# Substitutions in a minibinder against the loader and inhibitor of phage G40P

The target, the loader and inhibitor of phage G40P from Bacillaceae: MTKAEVLELFKLIKSIYPNFEVTQEKIDMWADVMKGMDFDRVMARAKEHVTTNKFPPTIAEISAYAPEKNEHLEKFERWKREAAQVPESKKREFYEAVKKLVEDKSK

The starting minibinder, 94 residues long: SNKKLLFIKLTRKPDGDDDLGDLELEVASFDENGNFLDDEVKVSYKDATDDETVTLTVDGISRTVSAKDLIRSLADIPFKSDDGSSHTFVIEIN

Here is the predicted structure of the unmutated complex.
Amino acid sequence: MTKAEVLELFKLIKSIYPNFEVTQEKIDMWADVMKGMDFDRVMARAKEHVTTNKFPPTIAEISAYAPEKNEHLEKFERWKREAAQVPESKKREFYEAVKKLVEDKSK
Amino acid sequence: SNKKLLFIKLTRKPDGDDDLGDLELEVASFDENGNFLDDEVKVSYKDATDDETVTLTVDGISRTVSAKDLIRSLADIPFKSDDGSSHTFVIEIN
Repeated sequence: MTKAEVLELFKLIKSIYPNFEVTQEKIDMWADVMKGMDFDRVMARAKEHVTTNKFPPTIAEISAYAPEKNEHLEKFERWKREAAQVPESKKREFYEAVKKLVEDKSK
Repeated sequence: SNKKLLFIKLTRKPDGDDDLGDLELEVASFDENGNFLDDEVKVSYKDATDDETVTLTVDGISRTVSAKDLIRSLADIPFKSDDGSSHTFVIEIN
């Protein structure tokens, strides 16, 4: 989650728990700890929390990740590394083959 | 403009010879930040039908091609891995 997203989360919490302190130091800390969390899922859990608890949430109570996003990011990073190991001359051969296929179909 | 990173992965099955039928194609697209955009195809040549297609954009020209035609076009390139590993190729499509 970005600092801007943490600020939006804090606006929600502050609106329900008026004694919840919002400082730049807290925004910075929460953004660092919540790096990679999914904002929409965290907000949904925070909204559920405020209907059932008299105290502001901890990060552990509202933490959430997009499961498919994590798998896709891991695949993206893995495939980038695999592609970087392919010799440049081979990359060009594959690109030229794809280009010829597209050109042949464009008639 | 928005960049779409199209990843084309060719895999030779460990028990396959140089047989075209055993080549497996996997295609997926992401943005520059690794956000998933679309799963195009995952299929071997022998199992591919005309319904498995990939949309390619090269030099501003977009065409939808069959997975079979894509595998066939790539199969003529010397595709040798002494350890039987797969090759992943990044093709930037505009």

The site was a mostly helical stretch of the target, from His72 to Ser106. The binder's first two strands covered the end containing target Phe76 and Trp79, while its later strands and helix met the hydrophobic surface of target Phe94, Val98, Leu101 and Val102. The target's Lys75, Glu82, Lys99 and Lys105 offered charged partners alongside.

All structures and binding effects were computed rather than measured. Each mutant was built on, and compared with, the best binder so far, called the template.

## Arginine for Phe7, histidine for Arg63

With arginine in place of Phe7 and histidine in place of Arg63, the predicted binding outlook was strongly negative. Phe7, on strand 1, had lain against target Phe76, Trp79 and Lys80; arginine reached only Trp79. On strand 5, His63 hydrogen-bonded to target Ser106 but lost Lys105. Either substitution could have been costly.

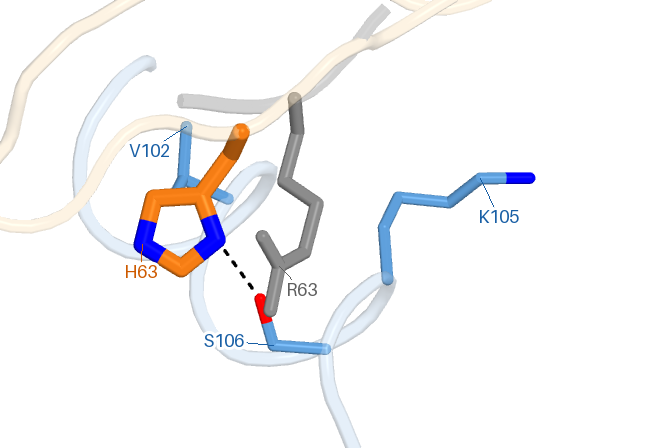
Histidine (new, orange) in place of Arg63 (old, gray), with target Val102, Lys105 and Ser106 in blue. In every panel, a dashed line is a polar contact in that particular model; the discussion ignores those that don't recur across predictions.

## Serine for Asp59, isoleucine for Arg63

With serine in place of Asp59 and isoleucine in place of Arg63, computed affinity held about steady. The loop at 59 lost its salt bridge to target Lys99, while Ile63 still touched target Val102 and Lys105. Neither the bridge nor the arginine appeared essential, though opposing effects may have cancelled. The template stayed unchanged.

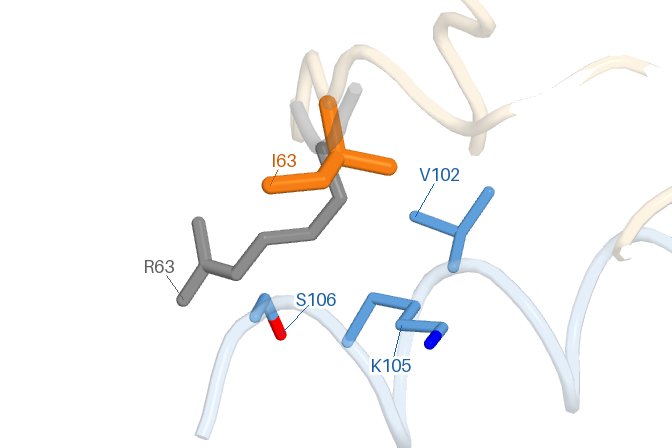
Isoleucine in place of Arg63, with target Val102, Lys105 and Ser106.

## Glutamate for Phe7, glycine for Glu26

Glutamate in place of Phe7 and glycine in place of Glu26 sank predicted affinity far below the template's. No reliable binding arrangement emerged, so the new contacts were unknown. Both original side chains had touched target Trp79, and Glu26 had paired with target Lys75. Glycine may also have destabilized strand 2.

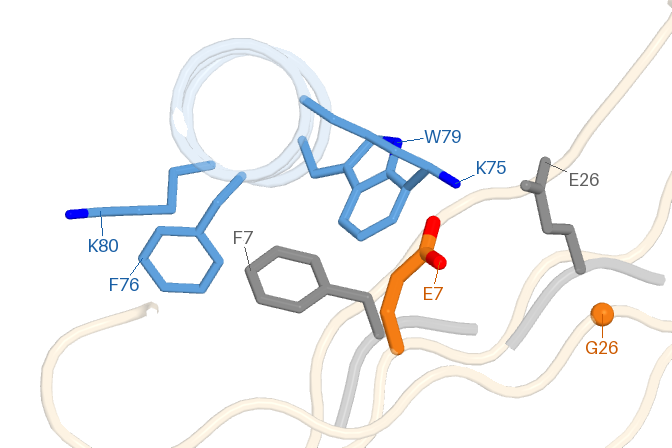
Glutamate and glycine in place of Phe7 and Glu26, with target Lys75, Phe76, Trp79 and Lys80.

## Glutamate for Phe36, alanine for Arg63

As modelled, glutamate in place of Phe36 and alanine in place of Arg63 probably left recognition intact. Loop residue Glu36 hydrogen-bonded to target His72 and, along with binder Glu40, paired with target Lys75. Ala63 kept the arginine's target neighbours. The added polar contacts brought no net benefit, and neither substitution was kept.

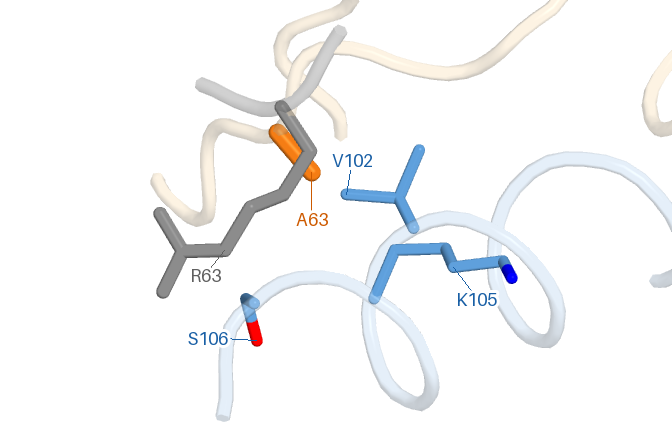
Alanine in place of Arg63, with target Val102, Lys105 and Ser106.

## Lysine for Phe7, methionine for Lys9

The predicted outlook for lysine in place of Phe7 and methionine in place of Lys9 was negative. Both strand 1 positions still met target Trp79, but Lys7 lost target Phe76 and Lys80, and uncharged Met9 gave up the salt bridge to target Glu82.

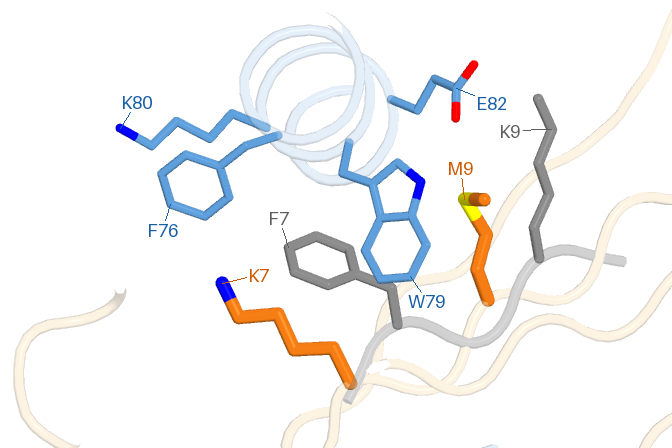
Lysine and methionine in place of Phe7 and Lys9, with target Phe76, Trp79, Lys80 and Glu82.

## Methionine for Phe7, phenylalanine for Ser73

With methionine in place of Phe7 and phenylalanine in place of Ser73, computed affinity declined. Met7 retained the ring's partners, and Phe73, on the binder's helix, settled against target Leu101, which serine had only grazed. These contacts did not explain the decline; perhaps a flexible chain fitted the target's aromatics less well than a flat ring.

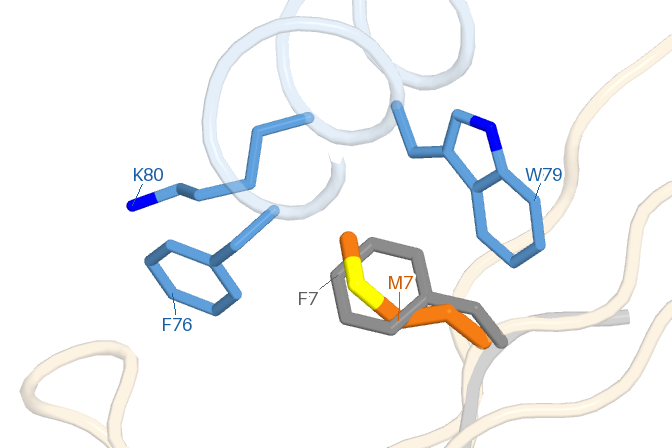
Methionine in place of Phe7, with target Phe76, Trp79 and Lys80.

## Leucine for Phe36 and for Ile91

Leucine in place of both Phe36 and Ile91 raised predicted affinity above the template's. Leu36 stayed on target His72, while position 91, on strand 6, switched from target Val98 to Phe94. Binder Val58 picked up target Val98, Asp59 hydrogen-bonded to target Tyr95, and Glu40 paired with target Lys75. Leucine's different branching may have improved the fit at 91, but the credit could not be divided. This mutant became the template.

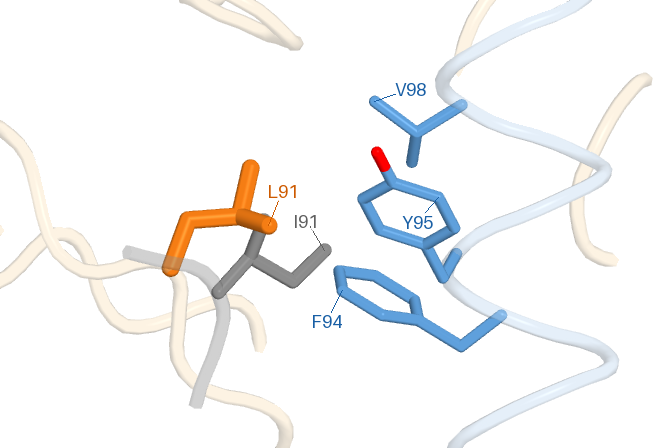
Leucine in place of Ile91, with target Phe94, Tyr95 and Val98.

## Tyrosine for Leu5, isoleucine for Phe30

As modelled, tyrosine in place of Leu5 and isoleucine in place of Phe30 probably impaired recognition. Tyr5 remained against target Phe76. On strand 2, Phe30 had spanned target His72, Lys75 and Phe76, whereas isoleucine met only Phe76, suggesting that the ring's reach mattered.

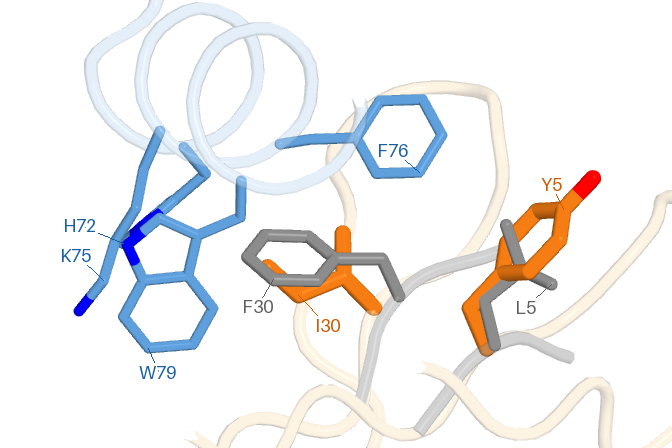
Tyrosine and isoleucine in place of Leu5 and Phe30, with target His72, Lys75, Phe76 and Trp79.

## Leucine for Ser29, glutamate for Arg63

The predicted outlook for leucine in place of Ser29 and glutamate in place of Arg63 was positive. Glu63 stayed against target Val102, Lys105 and Ser106, though without arginine's hydrogen bond to the Lys105 backbone. A negative charge may have suited that lysine better, but no salt bridge appeared. Position 29, on strand 2, made no lasting target contact before or after, so any contribution was presumably indirect. Both substitutions entered the template.

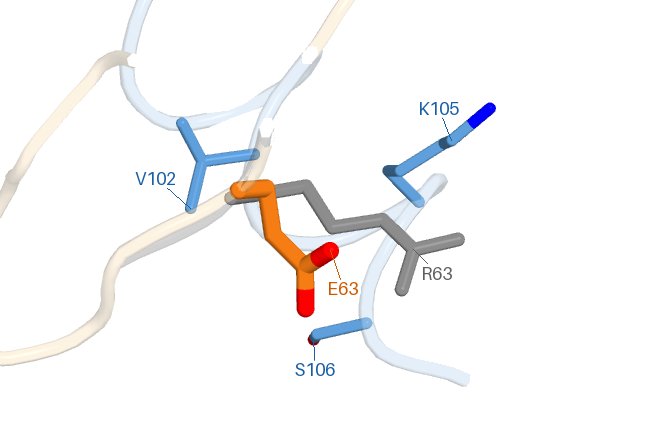
Glutamate in place of Arg63, with target Val102, Lys105 and Ser106.

## Proline for Leu36, tyrosine for His87

With proline in place of Leu36 and tyrosine in place of His87, computed affinity hardly moved. Pro36 still touched target His72, although binder Phe30 no longer did. On strand 6, Tyr87 stayed against target Lys90, trading the hydrogen bond for contact with target Val86. Neither was adopted.

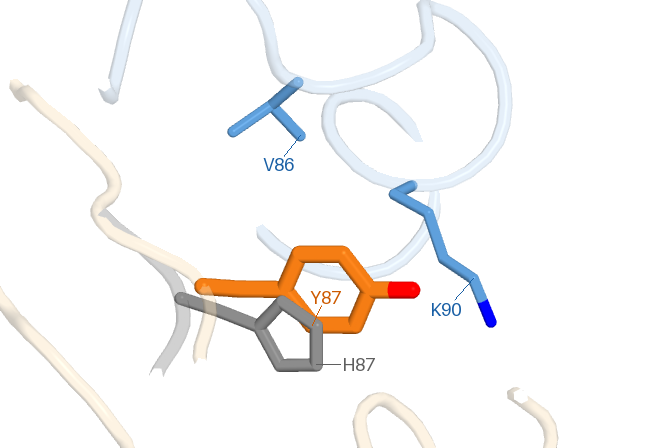
Tyrosine in place of His87, with target Val86 and Lys90.

## Leucine for Phe7 and for Glu40

Leucine in place of both Phe7 and Glu40 took predicted affinity below the template's. Leu7 reached target Phe76 and Trp79 but missed Lys80, and the loop at 40 lost its salt bridge to target Lys75. Binder Ala28 and Phe89 also shed contacts, suggesting a wider loosening.

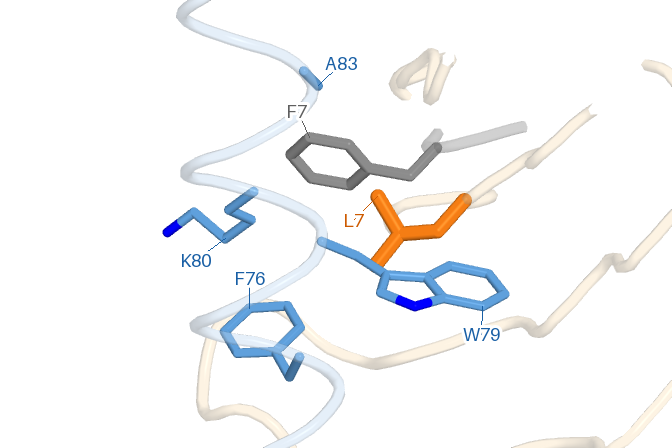
Leucine in place of Phe7, with target Phe76, Trp79, Lys80 and Ala83.

## Tyrosine for Phe7, phenylalanine for Asp31

Tyrosine in place of Phe7 and phenylalanine in place of Asp31 were predicted to impair recognition severely. Tyr7 kept the old contacts and added target Ala83, position 31 on strand 2 still only brushed target Phe76, and binder Phe30 lost target His72. This hardly explained so large a drop. A buried hydroxyl at 7 or an exposed ring at 31 were possible causes.

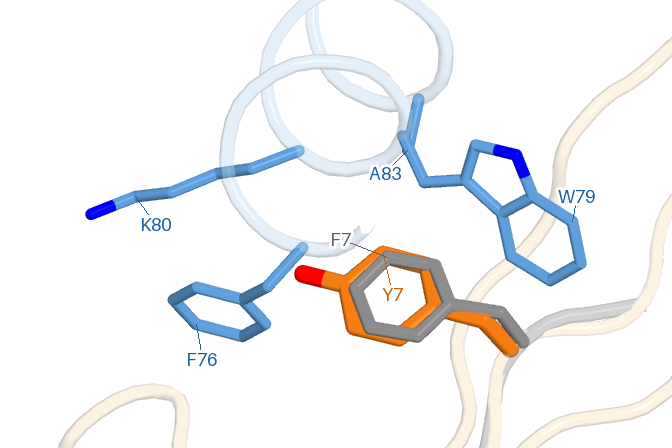
Tyrosine in place of Phe7, with target Phe76, Trp79, Lys80 and Ala83.

## Glutamine for Leu5, proline for Phe89

For glutamine in place of Leu5 and proline in place of Phe89, the predicted outlook was strongly negative. Gln5 still met target Phe76. Pro89 kept target Phe94 but lost Val86 and Lys90, and binder Leu56 and Val58 left target Val98. Proline lacks a backbone amide hydrogen and may have distorted strand 6.

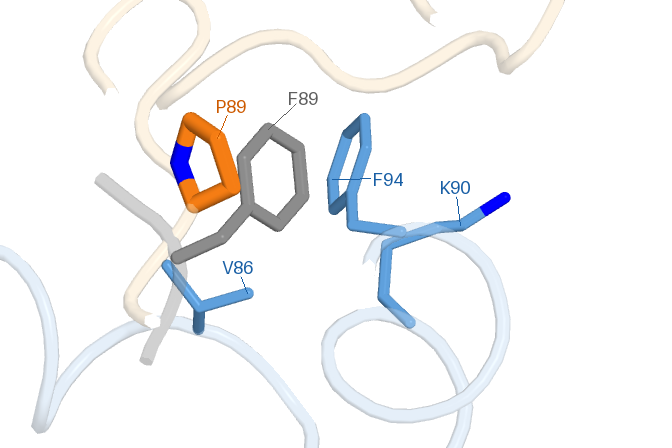
Proline in place of Phe89, with target Val86, Lys90 and Phe94.

## Histidine for Glu63, methionine for Thr88

With histidine in place of Glu63 and methionine in place of Thr88, computed affinity fell. His63 held only target Val102. Met88, on strand 6, reached target Ala83 but forfeited threonine's hydrogen bond to target Glu82. The extra nonpolar contact apparently did not cover the losses.

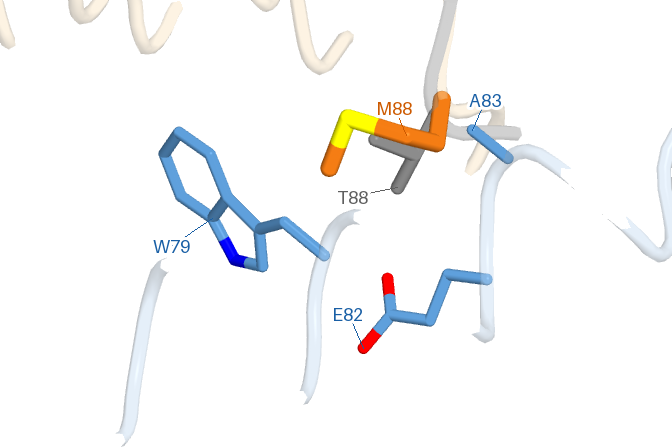
Methionine in place of Thr88, with target Trp79, Glu82 and Ala83.

## Leucine for Ile61, tryptophan for Leu74

Leucine in place of Ile61 and tryptophan in place of Leu74 left predicted affinity below the template's. Leu61, on strand 5, added target Ser106, and Trp74 stayed on target Phe94. However, binder Leu70 lost target Leu101 and Val58 lost target Val98, as though the bulky indole had wedged the binder's helix away.

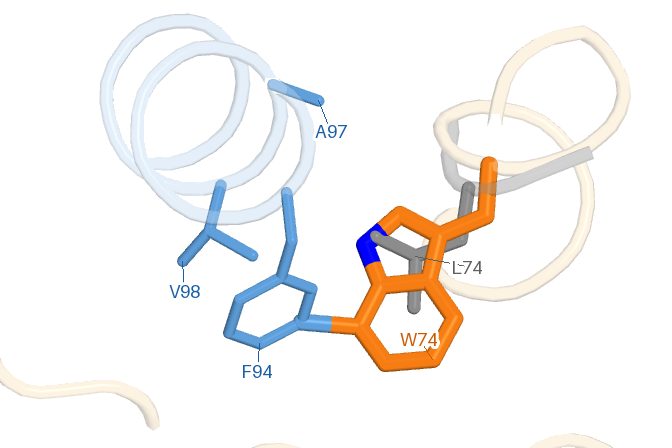
Tryptophan in place of Leu74, with target Phe94, Ala97 and Val98.

## Leucine for Phe30, alanine for Glu63

As modelled, leucine in place of Phe30 and alanine in place of Glu63 greatly impaired recognition. Leu30 lost target His72 and Lys75, as isoleucine had, and binder His87 parted from target Lys90. Ala63 kept its neighbours, which cast suspicion on the missing ring, although the lost charge could also have mattered.

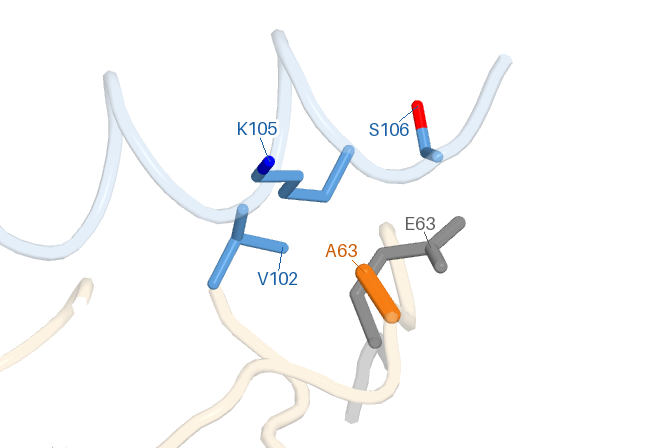
Alanine in place of Glu63, with target Val102, Lys105 and Ser106.

## Alanine for Ser73, tyrosine for His87

The predicted outlook for alanine in place of Ser73 and tyrosine in place of His87 was neutral. Ala73 made firmer contact with target Leu101, and Tyr87 again exchanged the hydrogen bond to target Lys90 for contact with Val86. The template was retained.

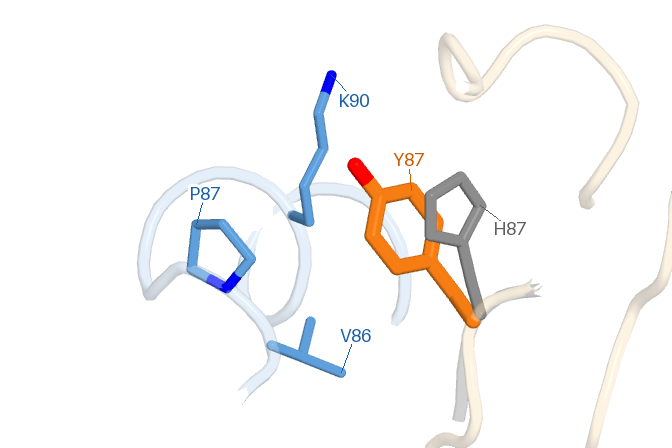
Tyrosine in place of His87, with target Val86, Pro87 and Lys90.

## Leucine for Phe7, glutamine for Lys9

With leucine in place of Phe7 and glutamine in place of Lys9, computed affinity declined. Once more, Leu7 missed target Lys80 and binder Ala28 lost target Trp79. Gln9 offered target Glu82 a hydrogen bond instead of a salt bridge, possibly adding to the cost.

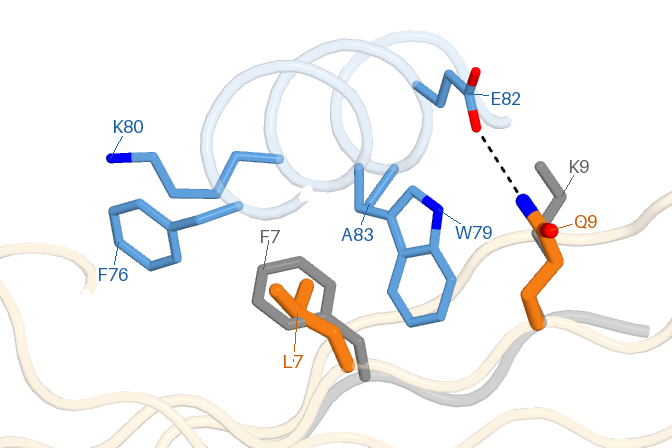
Leucine and glutamine in place of Phe7 and Lys9, with target Phe76, Trp79, Lys80 and Glu82.

## Methionine for Leu56, phenylalanine for His87

Methionine in place of Leu56 and phenylalanine in place of His87 kept predicted affinity roughly level with the template's. Met56, on strand 4, covered target Val98 and Val102 as leucine had. Phe87 lay against target Val86 and Lys90, again suggesting that histidine's hydrogen bond was replaceable. Neither was carried forward.

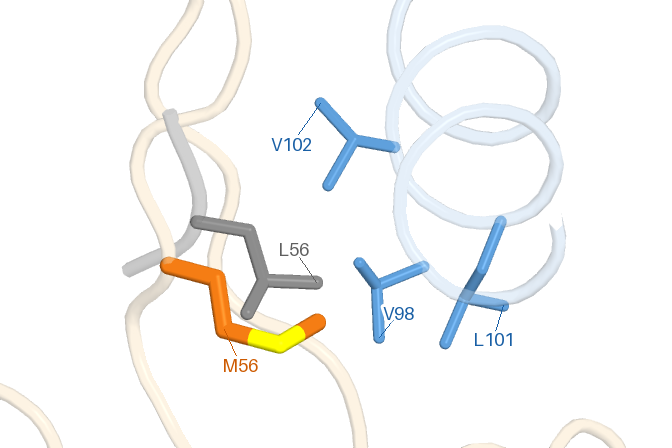
Methionine in place of Leu56, with target Val98, Leu101 and Val102.

## The final design and what the target favored

The best design carried leucine in place of Ser29, Phe36 and Ile91, and glutamate in place of Arg63. It was predicted to bind far better than the starting design, with a confidently modelled interface.

Its sequence: SNKKLLFIKLTRKPDGDDDLGDLELEVALFDENGNLLDDEVKVSYKDATDDETVTLTVDGISETVSAKDLIRSLADIPFKSDDGSSHTFVLEIN

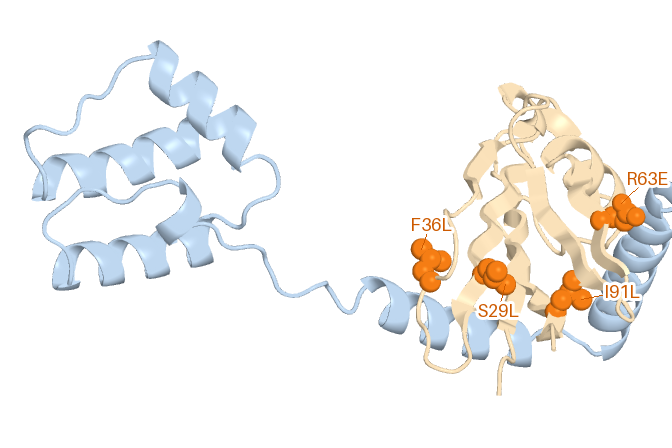
The final complex, with the target pale blue, the binder pale orange and the substituted side chains as orange spheres.

Because substitutions came in pairs, preferences at single positions remained inferences. The predictions most consistently favored phenylalanine at binder positions 7 and 30, covering the target helix from His72 to Lys80. Every mutant replacing either fared worse, even with tyrosine at 7. Around target Phe94 they favored binder Phe89, Leu74 and Leu91, with nonpolar side chains at 56 and 58 against target Val98.

Among polar contacts, the predictions favored keeping binder Lys9 and Thr88 on target Glu82, and Glu40 on target Lys75. Glutamate at 63 was preferred in combination with Leu29. Position 36 accepted varied side chains, and position 87 accepted histidine, tyrosine or phenylalanine. The changes to avoid were charged or aliphatic residues at 7, smaller side chains at 30 and, more tentatively, tryptophan at 74 or strand-weakening residues such as glycine at 26 and proline at 89.